Engineer: The target is an AMIN domain-containing protein from Bdellovibrionota: MMRLLFITLLMSLPVLAQNLMEERIWKVAPRKKSIFLDSGVFHHNSDLRNAAITSVRSSATPGQGYERVVIDFNSASIPKIYGHISPKDQKITVDFFGASIGTSQPQLKSSKNVKTIDFINVDGKSITMDLSMKGKASFDIFYLENPGRLVIDIR

The starting minibinder is: MVRKLVSVRVDGDRFFLEFEDGRTAEAVPEEGYSPEIMLKKLKVRGYVPNAYAEEGDKSILVFYNRKTDSPYLIKV

Backbone model:
Amino acid sequence: MMRLLFITLLMSLPVLAQNLMEERIWKVAPRKKSIFLDSGVFHHNSDLRNAAITSVRSSATPGQGYERVVIDFNSASIPKIYGHISPKDQKITVDFFGASIGTSQPQLKSSKNVKTIDFINVDGKSITMDLSMKGKASFDIFYLENPGRLVIDIR
Amino acid sequence: MVRKLVSVRVDGDRFFLEFEDGRTAEAVPEEGYSPEIMLKKLKVRGYVPNAYAEEGDKSILVFYNRKTDSPYLIKV
């Protein structure tokens, strides 16, 4: 009886590590795919070195069932990014490489799903953006060009 | 397969991994990102090496933040 409980306890450790291997890792699409995910890693390769974040906006679109957050760039495309959706933290962290933000950091005045947005300068070469959610959410993430925009649809 | 990481260091365009059992390995980010900048960002945010996981042709480095109890994954 005690040996069975001990074996059961030992088996629980590999499940956590196995769950991490099930995480999706995908390339950001150049158009909306309407695939909402609640965890994972997204990335975009780019040769841009001097993209500037000019604004962050949100809108709720009735009838579509999601809120849209847009990060605007003053460039034709978006920079190289590496993003992580953490359901445990209720947060999206997006690393922008070769990117800058002005001294007046953009804020969302109000949002249905976003509690806070924070920008962190890293070594003058990249920006990290943290979007903290008010609650449990899922995300459809894509980019647009001319000008560069990273779009995060939140449901 | 999951292996516990003891340390991660960077040399050029590569991560150099050391595991708990004394074995070592090399890895690069799949998308050609700078390992130096990625590791620096993780350190600033309080992430430490945690694990390497591999299954089939998918491999990830797992970093862990004890303050937020959250992982950060890098595909390699």

Analyst: Every structure and effect discussed here is computed, not measured.

Engineer: Binder A53, on a strand, packs against the target's M21. What does A53->V do to complex formation?

Analyst: It is predicted to be disfavoured, so the starting design stays. The mutant has no reliably modelled placement on the target. Valine's branched side chain may crowd M21, but there are no contacts to confirm that.

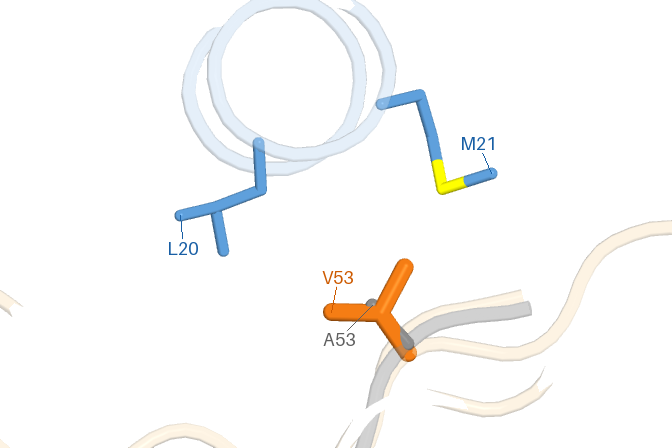
A53->V near target L20 and M21, with the old side chain in gray, the new one in orange and target residues in blue. Throughout, dashed lines are the polar contacts of just the one model drawn; the discussion ignores those that don't recur across predictions.

Engineer: Binder N50, on the same strand, has no steady contact with the target. Is N50->L a good or bad idea for binding?

Analyst: A good idea: predicted affinity rises, and this becomes the best design so far. The leucine packs against the target's L13, as binder V2 now does too. A nonpolar side chain probably suits this greasy helical patch better than an amide.

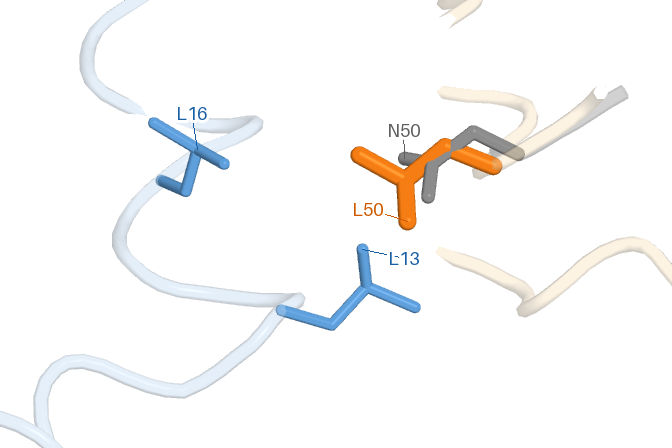
N50->L with target L13 and L16.

Engineer: Binder E55, also on that strand, only grazes the target's M21. What is the net effect of E55->F?

Analyst: A predicted net loss in binding, so it is dropped. The ring packs on M21, but binder K58 loses its hydrogen bond to the target's E23 backbone. The bulky ring may disturb that neighbouring contact, outweighing small gains elsewhere.

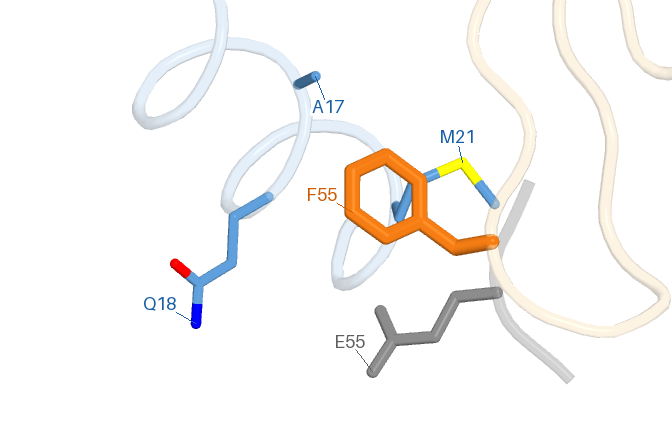
E55->F with target A17, Q18 and M21.

Engineer: M38, in the binder's helix, rests against the target's Y82 and F97. How does M38->F affect complex formation?

Analyst: It is predicted to be strongly favoured, and the edit joins N50->L. Phenylalanine has the same partners, but a rigid ring probably fits these aromatics better than flexible methionine. Elsewhere, binder E31 gains a salt bridge with target K27, and binder L73 a backbone hydrogen bond to target H84.

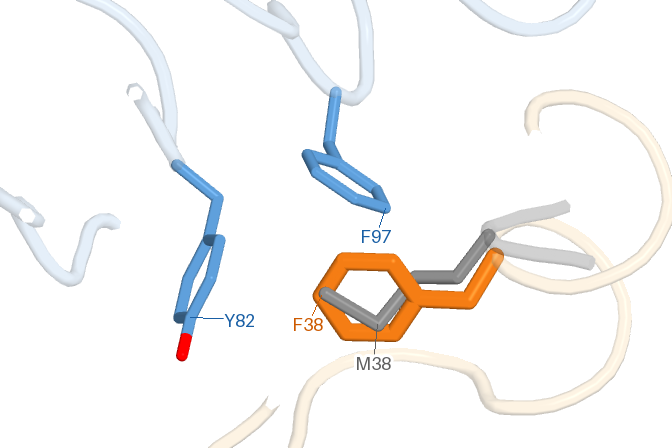
M38->F with target Y82 and F97.

Engineer: K75, on the binder's last strand, packs on the target's I25 and hydrogen bonds through its backbone to Y82. Is K75->P good or bad?

Analyst: Bad: predicted binding drops sharply, and lysine stays. Proline packs on I25 and Y82, but the backbone bond is gone, as is the one from binder L73 to target H84. Proline has no amide hydrogen and fits strands poorly, which likely disrupts this pairing.

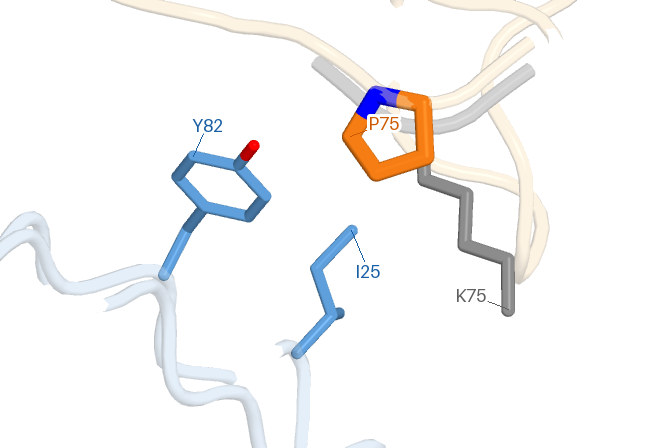
K75->P with target I25 and Y82.

Engineer: Nearby, binder L73 packs on the target's L20, E23 and V41, with backbone hydrogen bonds to Y82 and H84. What is the net effect of L73->P?

Analyst: A large predicted loss, so leucine stays. Proline touches L20 and H84 and keeps the bond to Y82, but loses the bond to H84 and the packing on E23 and V41. This strand seems to need both regular backbone geometry and leucine's reach.

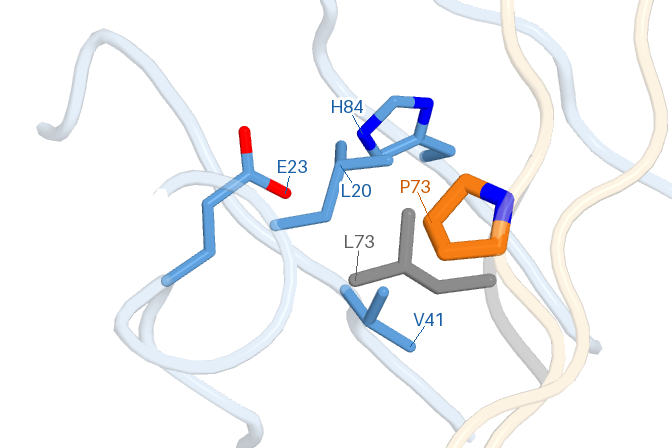
L73->P with target L20, E23, V41 and H84.

Engineer: K40, in the binder's helix, forms a salt bridge with the target's D123. What happens to complex formation with K40->R?

Analyst: It is predicted to be strongly disfavoured, and the edit is discarded. Arginine keeps the bridge and packs on V122 and D123, while binder L73 loses touch with target V41. These contacts don't explain so large a drop.

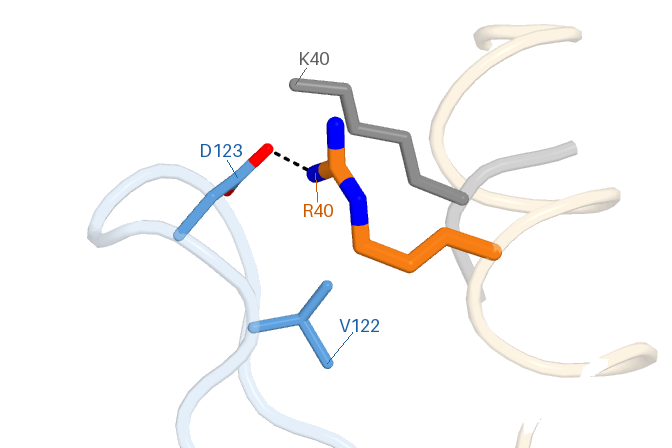
K40->R with target V122 and D123.

Engineer: Binder K58, on a strand, packs on the target's M21 and hydrogen bonds to the backbone of M21 and E23. Is K58->R a good idea or a bad one?

Analyst: Neither, really. Predicted binding holds steady, and lysine stays. Arginine preserves those contacts and adds packing on target I25. Either long, positively charged side chain seems able to reach the backbone oxygens.

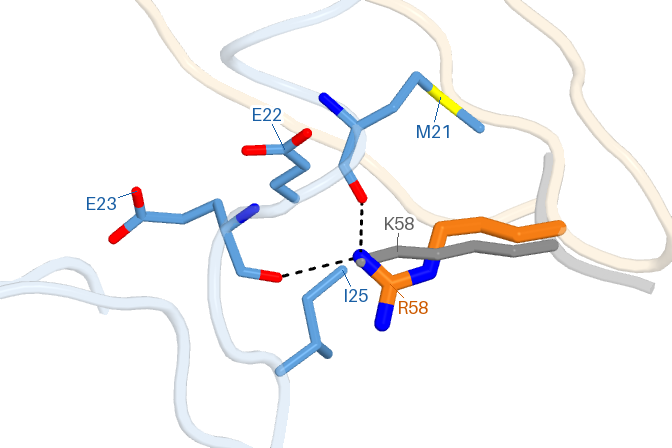
K58->R with target M21, E22, E23 and I25.

Engineer: K41, in the binder's helix, forms a salt bridge with the target's D95, packs on D95 and V122, and hydrogen bonds to S126, T128 and the I127 backbone. What is the net effect of K41->F?

Analyst: A predicted net gain, and the edit is carried forward with N50->L and M38->F. The polar bonds go, but the ring packs across target D95, F97, V122, S126, I127 and T128. Binder V44 also settles against target I120 and V122. Covering this surface probably pays better than holding a charge there, since lysine must shed water to make its bonds.

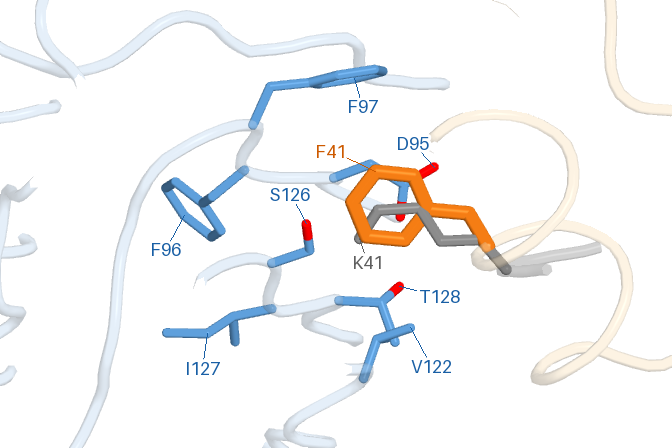
K41->F with target D95, F96, F97, V122, S126, I127 and T128.

Engineer: In the best design so far, binder E55 hydrogen bonds to the target's Q18. How does E55->T affect complex formation?

Analyst: It is predicted to be essentially unaffected, so glutamate stays. Threonine gives up Q18 and packs on target M21. The hydrogen bond may be worth little, or the packing may make up for it.

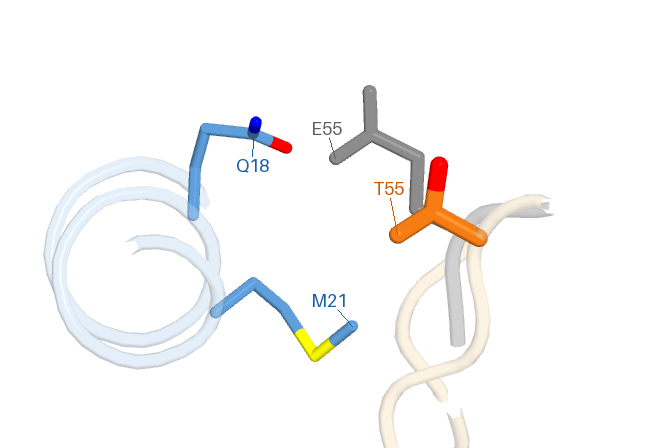
E55->T with target Q18 and M21.

Engineer: M1, at the binder's N-terminus, just brushes the target's Q18. Is M1->S good or bad for binding?

Analyst: Neither: predicted affinity stays about level, and the edit isn't kept. Serine makes no lasting contact, and the methionine probably had little to contribute.

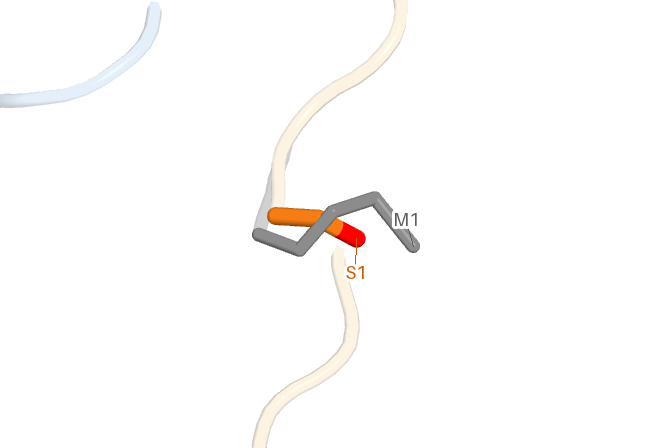
M1->S, with no target residue close enough to be drawn.

Engineer: Binder E54, on a strand, makes only glancing contact with the target's M21. What is the net effect of E54->K?

Analyst: No real effect is predicted, so glutamate stays. Lysine is just as marginal against M21. Tolerance of a charge reversal suggests that this side chain faces mostly solvent.

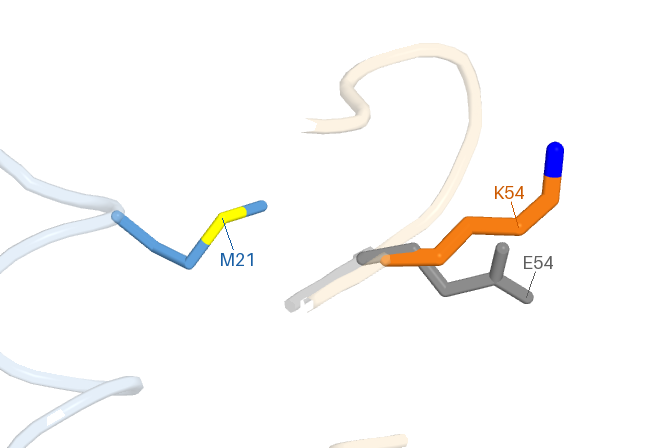
E54->K with target M21.

Engineer: Binder F38 packs against the target's Y82 and F97. What does F38->S do to complex formation?

Analyst: It is predicted to be strongly disfavoured, so phenylalanine stays. Serine hardly reaches F97 and loses Y82, and binder L73's backbone bond shifts from target H84 to Y82. With phenylalanine ahead of both methionine and serine, this site appears to reward a large nonpolar surface.

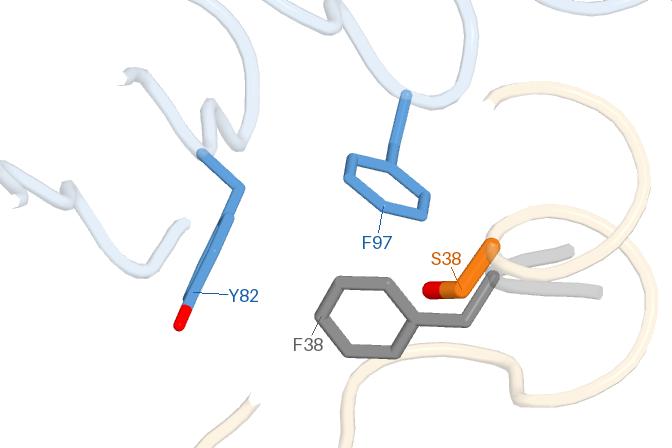
F38->S with target Y82 and F97.

Engineer: With F41 now in place, binder K58 still packs on the target's M21 and bonds to the M21 and E23 backbone. Is K58->R good or bad in this setting?

Analyst: Again neither: predicted binding is about the same, and lysine stays. Arginine holds those contacts and reaches target I25, while binder D69 stops packing on target K88. The preserved hydrogen bonds are probably what matters.

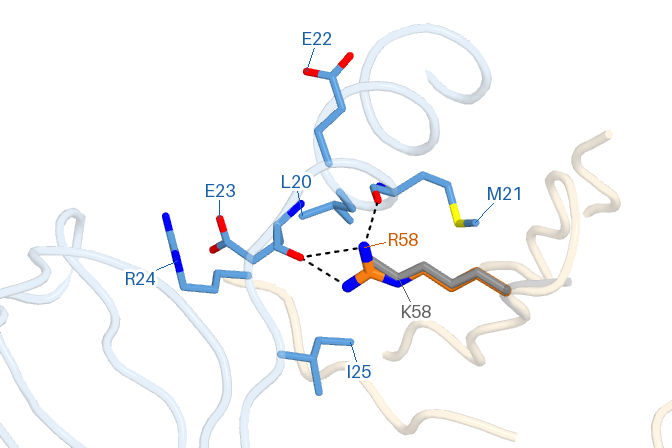
K58->R with target L20, M21, E22, E23, R24 and I25.

Engineer: Binder E55 still has its hydrogen bond to the target's Q18. What is the net effect of E55->N?

Analyst: Essentially none is predicted, and the edit isn't adopted. Like threonine, asparagine trades Q18 for packing on target M21. Phenylalanine packed there too and fared worse in an earlier design, so the position seems to tolerate modest polar side chains better than a bulky ring.

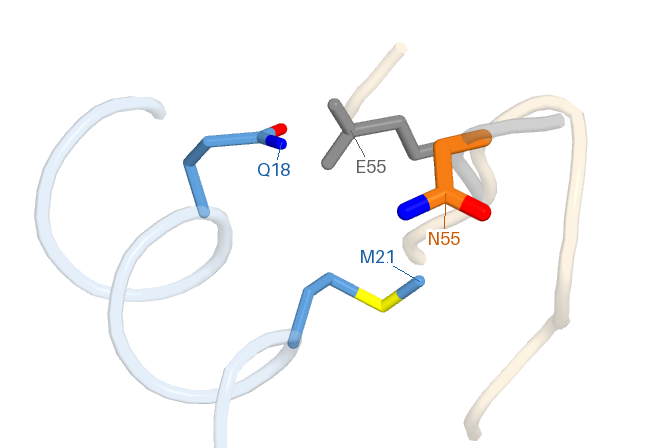
E55->N with target Q18 and M21.

Engineer: Binder K58 keeps its packing on the target's M21 and its bonds to the M21 and E23 backbone. How does K58->Y affect complex formation?

Analyst: It is predicted to be strongly disfavoured, so lysine stays. Tyrosine finds no stable contact, and binder E31 loses its links to target K27 and N45. A stiff, neutral ring probably cannot engage the backbone oxygens as lysine and arginine do.

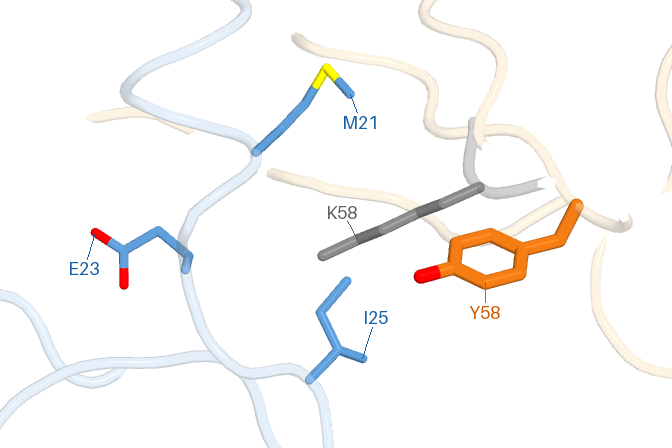
K58->Y with target M21, E23 and I25.

Engineer: Which design is best overall?

Analyst: The one with M38->F + K41->F + N50->L, predicted to bind far better than the start, with a confidently modelled interface: MVRKLVSVRVDGDRFFLEFEDGRTAEAVPEEGYSPEIFLKFLKVRGYVPLAYAEEGDKSILVFYNRKTDSPYLIKV

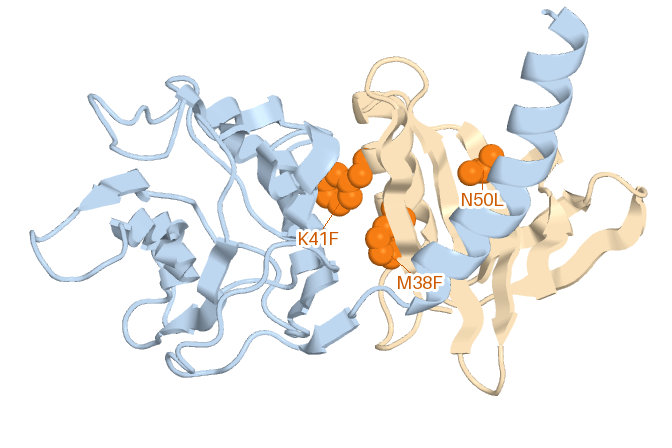
The whole final complex, with the target in pale blue, the binder in pale orange and side chains that differ from the start as orange spheres.

Engineer: What does this target want from a binder?

Analyst: The predictions favour phenylalanine at binder position 38, against target Y82 and F97, and at 41, over the surface around target D95, F97 and V122. They favour leucine at 50, against target L13, and lysine or arginine at 58, bonding to the target's M21 and E23 backbone. Binder L73 and K75 should keep a regular strand backbone, paired with target H84 and Y82.

Binder positions 1 and 54 look permissive, and 55 accepts glutamate, threonine or asparagine. The predictions argue against proline at 73 or 75, serine at 38, aromatic rings at 55 or 58, and valine in place of the small alanine at 53. At 40 they prefer lysine to arginine opposite target D123, for reasons the contacts leave open.